# Side chains at the interface of a minibinder and 4-hydroxybenzoyl-CoA thioesterase

A phenylalanine projecting from a helix was the most distinctive residue of the site studied on 4-hydroxybenzoyl-CoA thioesterase from the PVC group. Near it lay other aromatic side chains, a loop bearing an aspartate and a histidine, and a β-strand with backbone groups free to pair. All structures and changes in binding described here came from computation, and none was measured.

Target sequence: MAHEFKMQRRVEFAETDTAGIVHFSNFFRYMESAEHAFFRSLGLRVHSHSESKIGGWARVNAACTYKSPLRNEDLVDVHLIVREKRTKSFIYDAVFTKQEDGKSIEVAHGSMTTVCIKNRAGDDALEATAIPKEVDALIEAAPPELVAEFLASSGRG

Starting minibinder, 65 residues: GIRFEPNGDYVVRSRRHGETYRVRIREREDGTLVVTIRARDESEEFEVPPELRDAFLRQLEEYLS

The two are predicted to dock like this:
């Protein structure tokens, strides 16, 4: 079972503000991209169609603690973990780092809560549902020591 | 547009996103800003160190414009 994913991306000019600093909203997009890549690596999709229903995951909460600026052309390493697996939801943490002059610089620590959703029968409303069996079989919460490492990195004890 | 200051509460109708946001900004004793943004069923929270405060507030003003 899998509990983490690592990827690297280059910051693009469009992601920065006039001072050359990545706009804060892009960190949630980076986390979402990492979530999709994590699912893809397991042969899963975050958004799917079943025989009669559309399924997916909705982000209901997110947080980000910033430490250092991320700038155009920086190579940012994104390390995503599953902090917690619940009946209908996941909580993810992500640590964002970059290399400068041979040193690892922590840029930010993010988290997000996603809830499994489906169309309610008879209308277009979305409702929370249990994690599908195919996802439940492949994804687990990270080991406690890894979770503790991420919490120490965020400054959250 | 709205100018955000430390220690404020705001209700903002963003044209860019077509959403109404409730924004809360609080400054800790060490100068860290804690910013909460709520819209519909979503909540986002940010912790921003003093050295990134001005950049974050400018970005937030632009984001919610």

In the starting model, strand 4 of the binder paired with the target's strand through backbone hydrogen bonds, running from binder Ser43, Glu45 and Glu47 to target Val60, Ala62, Cys64 and Tyr66. Helix 1 of the binder lay across the target's projecting phenylalanine, Phe24, and reached the loop containing Asp17. Each design carried a single mutation and was compared with the baseline, meaning the best design up to that point.

## The loop before strand 4 and the face of helix 1

Design 1, Asp41→His, had a predicted target affinity similar to that of the baseline. Binder Asp41 sat in the loop leading into strand 4 and only grazed target Val60. Histidine brushed both Val60 and Arg59 of the target, while binder Glu42 gained a salt bridge to that arginine. The position appeared too peripheral for its charge or size to matter much, and the mutation was not kept.

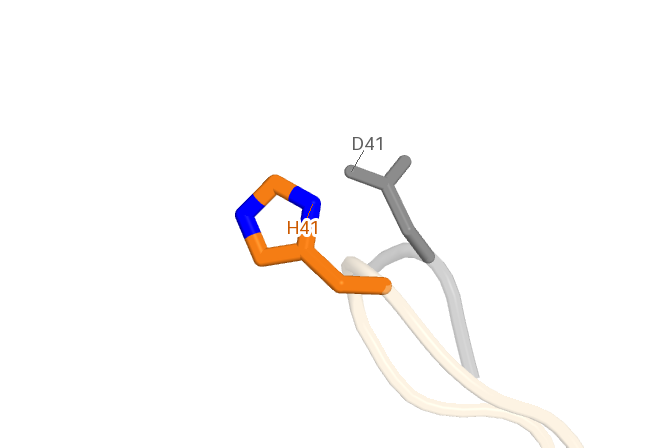
Binder Asp41→His, with the old side chain in gray and the new one in orange; target residues, blue in the close-ups, were too distant to be drawn here. These views use one predicted model apiece and draw its polar contacts as dashes; some don't hold up in repeat predictions, and the text doesn't count them.

For design 2, Phe56→Ser, the finding was that predicted binding deteriorated sharply. From helix 1, binder Phe56 had rested against target Phe24 and Tyr66, whereas serine made only glancing contact with Phe24. Binder Arg58 also lost its salt bridge to target Asp17. New contacts from binder Ile37, Glu45 and Val48, to target Phe24, Ala63 and Tyr66 respectively, did not compensate. A small polar side chain probably could not fill the space between the target's aromatic rings, and Phe56 was retained.

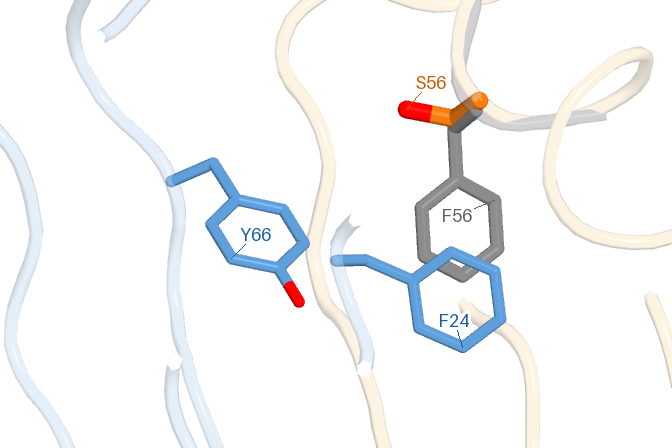
Binder Phe56→Ser, shown with target Phe24 and Tyr66.

The Leu60→His mutation of design 3 seemed to hurt predicted binding badly. Binder Leu60, a helical turn beyond Phe56, had lain against target Phe24. With histidine the complex could not be modelled reliably, so the new contacts were unknown. A polar imidazole may have been a poor substitute for a nonpolar side chain beside that ring. Leucine stayed.

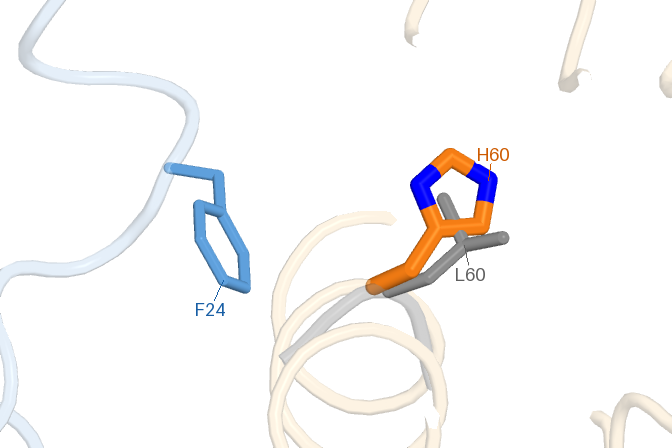
Binder Leu60→His, shown with target Phe24.

In design 4, the computed consequence of Gln59→Met for complex formation was a large loss. Binder Gln59, in helix 1, had hydrogen-bonded to target Asp17 and to the backbone of target Val22 and Phe24, while its own backbone bonded to target His23. Methionine preserved the close contact with Asp17, His23 and Phe24 and added target Ile21, and binder Glu45 picked up target Ala63. The hydrogen bonds, however, all disappeared.

Methionine is about as long as glutamine but lacks the amide, which can both donate and accept hydrogen bonds. It probably covered polar groups of the target without giving them partners, a cost that extra nonpolar contact did not repay. The starting sequence remained the baseline.

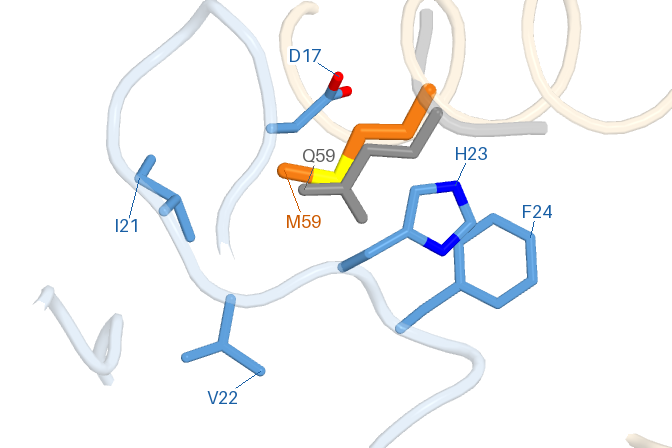
Binder Gln59→Met, shown with target Asp17, Ile21, Val22, His23 and Phe24.

## Strand 4 and the adjoining helix

The call for design 5, Glu44→Gln, was that predicted binding went up. Binder Glu44, on strand 4, had lain against target Phe28 and formed a salt bridge with target Arg59. Glutamine kept the Phe28 contact and gave up the salt bridge. The neighboring binder residue Glu42 took over the pairing with Arg59 and also settled against that arginine and target Val60.

A neutral amide is generally less costly to shield from water than a carboxylate, so it may have suited the spot beside Phe28 better while Arg59 still had an acidic partner. The Glu42 salt bridge alone was an unlikely explanation, since it had also appeared in design 1 without benefit. Gln44 was carried forward in the new baseline.

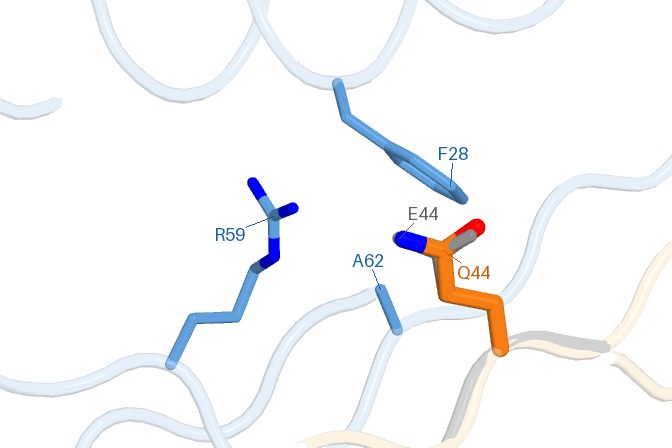
Binder Glu44→Gln, shown with target Phe28, Arg59 and Ala62.

Design 6, Ser43→Arg, was similar to this baseline in computed affinity. Serine and arginine at this strand 4 position made the same backbone hydrogen bonds to target Val60 and Ala62. Because the interaction ran through the main chain, even a much longer, positively charged side chain apparently made little difference. Ser43 was left in place.

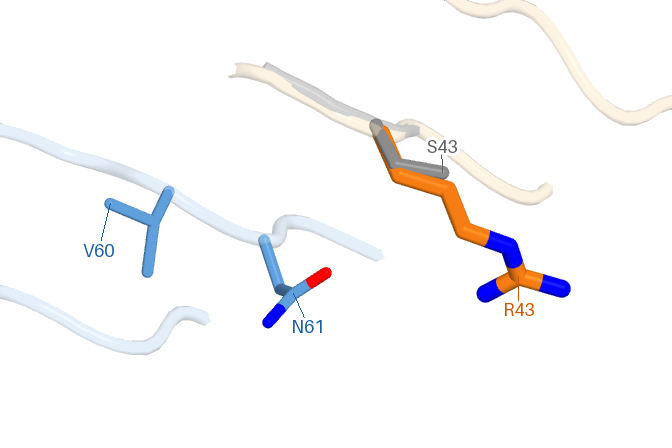
Binder Ser43→Arg, shown with target Val60 and Asn61.

With Glu62→Asp in design 7, modelled binding held steady. Binder Glu62, near the end of helix 1, had just reached target His23, and the shorter aspartate made no consistent contact with the target. So faint a contact had presumably contributed little, and the baseline was unchanged.

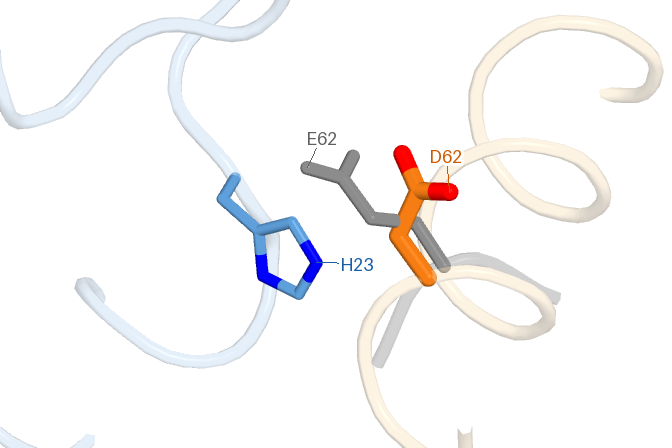
Binder Glu62→Asp, shown with target His23.

The Phe56→Gln mutation of design 8 appeared to do severe harm to predicted binding. Glutamine still lay against target Tyr66 but lost the contact that phenylalanine had made with target Phe24. Elsewhere, binder Glu45 gained contact with target Ala63, and binder Glu42 no longer rested against target Arg59. Taken with the serine of design 2, this suggested that length alone was insufficient: the position seemed to need a broad nonpolar surface that met both target rings. Phe56 was again retained.

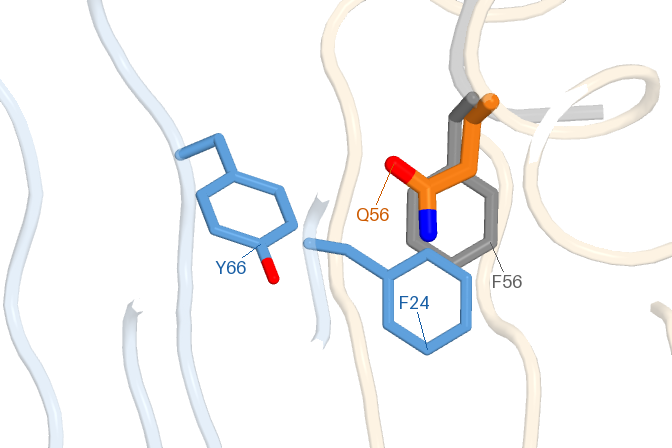
Binder Phe56→Gln, shown with target Phe24 and Tyr66.

For design 9, the predicted effect of Phe46→His on complex formation was a gain. Binder Phe46 projected from strand 4 into the aromatic cluster formed by target Phe24, Phe28 and Tyr66. Histidine stayed in contact with all of these and added a hydrogen bond to Tyr66, and binder Val48 also came to rest against that tyrosine.

The imidazole probably succeeded because it preserved a flat ring for the cluster while finding a partner for a polar nitrogen. The comparison with Leu60→His suggested that the worth of a histidine near Phe24 depended on its exact surroundings. His46 joined Gln44 in the baseline.

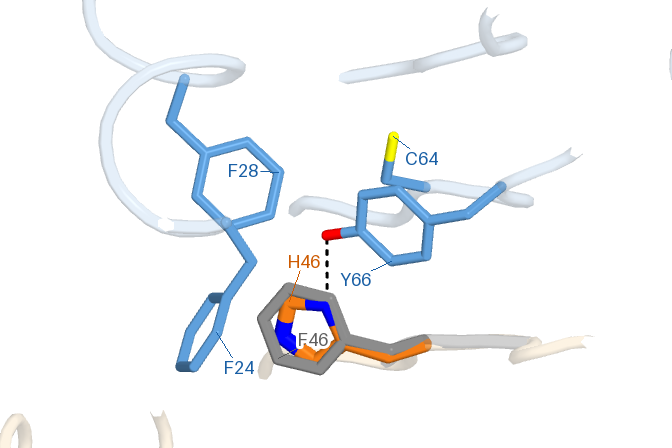
Binder Phe46→His, shown with target Phe24, Phe28, Cys64 and Tyr66.

## Outlying positions and the rim of the interface

The verdict on design 10, Tyr21→Phe, was that predicted binding stayed flat. This residue lay on strand 2 of the binder and had no lasting contact with the target in either form. Removing the hydroxyl therefore took nothing from the interface, and the mutation was not adopted.

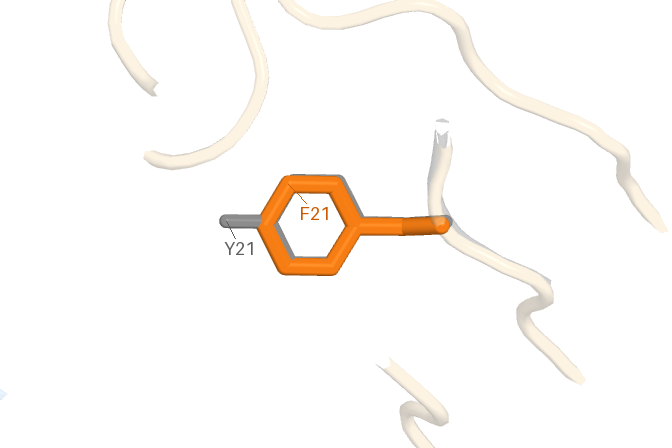
Binder Tyr21→Phe, with no target residue near enough to be drawn.

Design 11 repeated Asp41→His, now alongside Gln44 and His46, and its expected affinity was similar to that of the baseline. Aspartate and histidine alike only skimmed target Arg59 and Val60. The agreement with design 1 supported the view that this binder loop position contributed little, even with an arginine nearby. Asp41 remained.

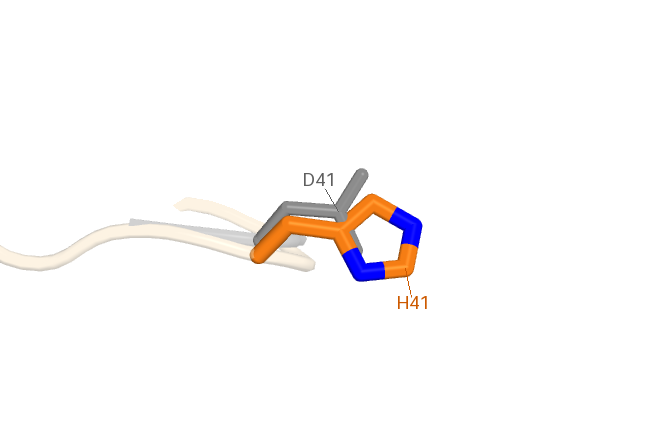
Binder Asp41→His in the Gln44 and His46 background, with no target residue close enough to appear.

The result for design 12, Ile2→Thr, was that computed binding held level. Neither side chain, in the loop at the binder's N-terminus, engaged the target consistently. Exchanging one β-branched residue for a more polar one thus had no evident way to affect the interface, and Ile2 was kept.

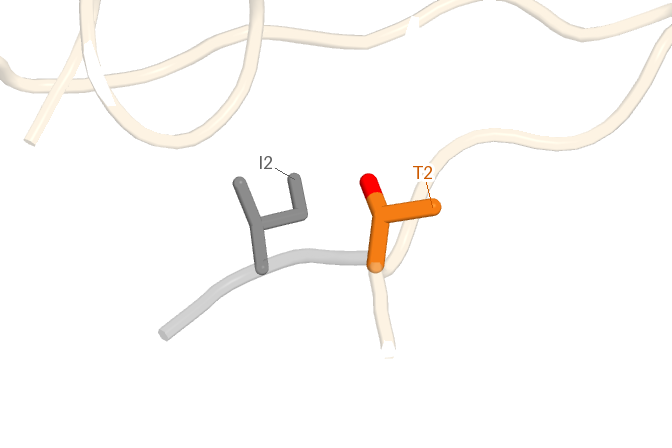
Binder Ile2→Thr, with the old binder laid onto the new pose and no target residue near enough to be drawn.

The Glu62→Asp mutation, revisited in design 13, seemed to do nothing to predicted binding. This time aspartate grazed target His23, as glutamate did. Since the outcome matched that of design 7, where the contact had vanished, this light touch from helix 1 was probably incidental. The baseline kept Glu62.

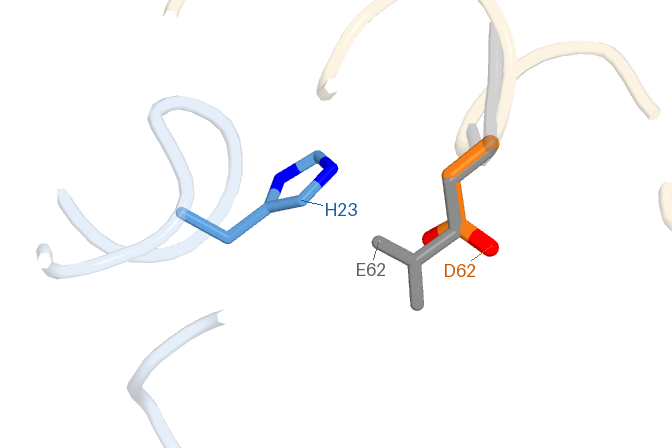
Binder Glu62→Asp in the Gln44 and His46 background, shown with target His23.

In design 14, Ala39→Gly made no appreciable difference to modelled complex formation. The position lay in the binder loop before strand 4, and neither residue held a contact with the target. Glycine allows a backbone more freedom, but any such loosening had no apparent effect, and alanine stayed.

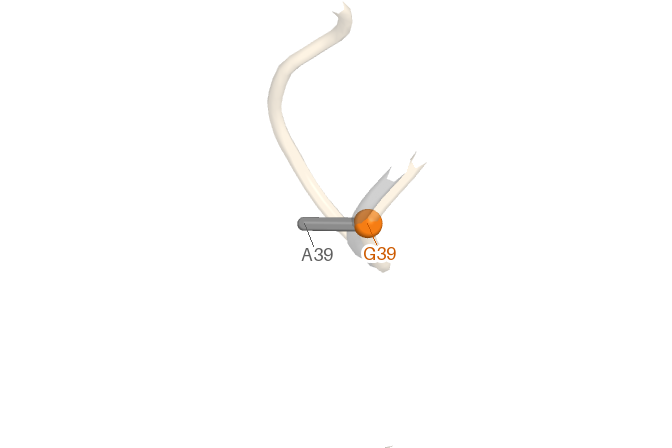
Binder Ala39→Gly, with no target residue within drawing range.

## The paired strand and the helix beside the aromatic cluster

The assessment of design 15, Glu45→Asp, was that predicted binding was flat. Aspartate preserved the backbone hydrogen bonds from strand 4 to target Ala62 and Cys64 and added contact with target Ala63. As at binder position 43, the main chain seemed to do the work, so shortening the acidic side chain mattered little. The mutation was not carried forward.

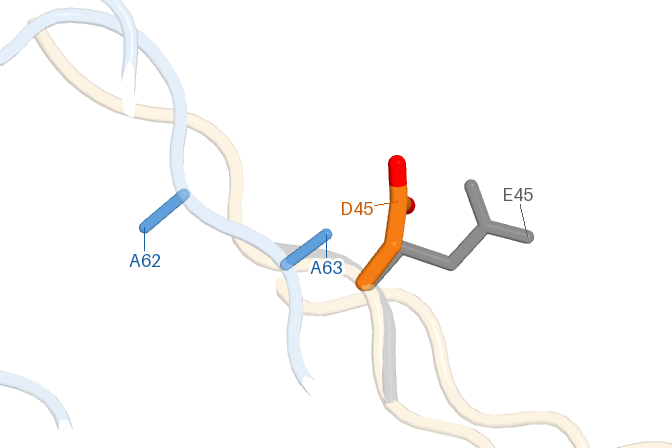
Binder Glu45→Asp, shown with target Ala62 and Ala63.

Design 16, Leu52→Thr, had a computed affinity close to that of the baseline. Binder Leu52, early in helix 1, had rested on Ser68 and Pro69 in the loop following the target's strand. The smaller, more polar threonine reached only Pro69. This edge of the interface appeared to tolerate some loss of nonpolar contact, and Leu52 was left unchanged.

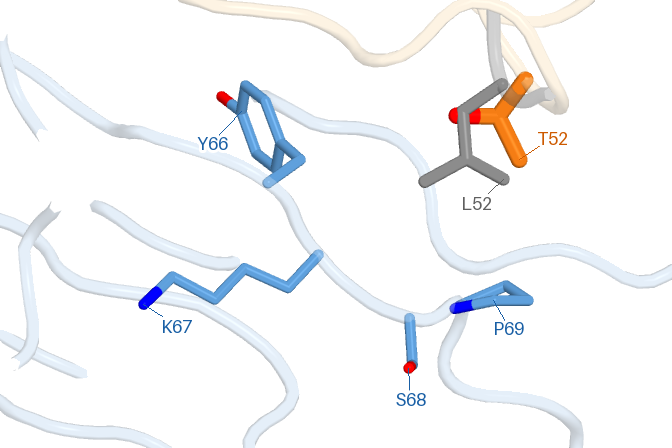
Binder Leu52→Thr, shown with target Tyr66, Lys67, Ser68 and Pro69.

For design 17, which introduced Leu60→His into the baseline bearing Gln44 and His46, predicted binding deteriorated steeply. Histidine lay against target Phe24, as leucine had, and binder Gln59 gained a hydrogen bond to the backbone of target Ile21. These contacts did not explain the loss. One inference consistent with design 3 was that the imidazole was shielded from water without a hydrogen-bonding partner of the kind His46 had found. Leu60 was retained.

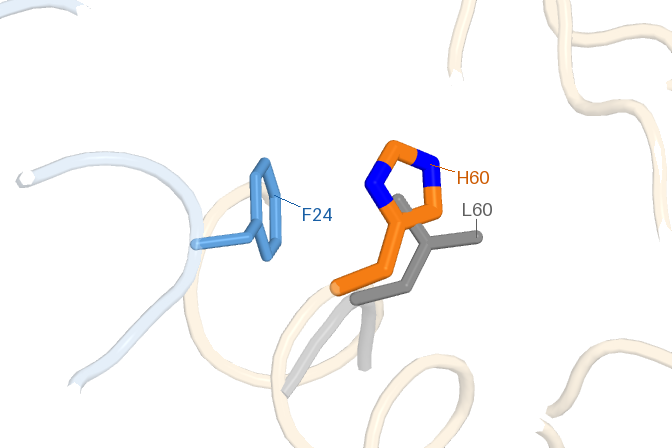
Binder Leu60→His in the Gln44 and His46 background, shown with target Phe24.

## The interface as a whole

The best design overall was design 9, which combined Glu44→Gln and Phe46→His. Its predicted binding was far better than that of the starting minibinder, and its interface was modelled with confidence.

Final sequence: GIRFEPNGDYVVRSRRHGETYRVRIREREDGTLVVTIRARDESQEHEVPPELRDAFLRQLEEYLS

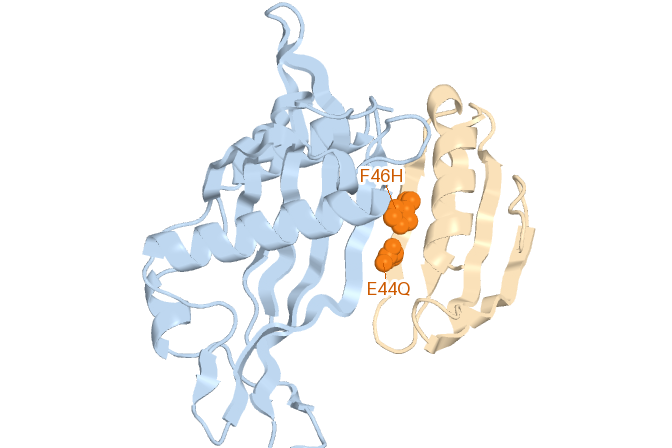
The whole final complex, with the target in pale blue, the binder in pale orange and the side chains that differ from the start as orange spheres.

The predictions favored a binder that paired its backbone with the target strand from Val60 to Tyr66 and enclosed the aromatic cluster of Phe24, Phe28 and Tyr66. The pairing ran through binder positions 43, 45 and 47, and the side chains tried at 43 and 45 mattered little. On the face of the strand turned toward the cluster, the models preferred neutral glutamine at binder position 44, with Glu42 serving target Arg59. At binder position 46 they preferred histidine, a ring that could also hydrogen-bond to target Tyr66.

On helix 1, the predictions favored the large nonpolar side chains of Phe56 and Leu60 against target Phe24, and the amide of Gln59 for target Asp17 and the nearby backbone. Binder Arg58 paired with target Asp17, and binder Tyr63 covered target His23, Phe24 and Ser25, although neither was varied. The mutations tried at binder positions 2, 21, 39, 41, 52 and 62 offered no predicted advantage. What the models argued against was placing a polar side chain at binder position 56 or 60, or trading the hydrogen bonds of binder Gln59 for nonpolar contact.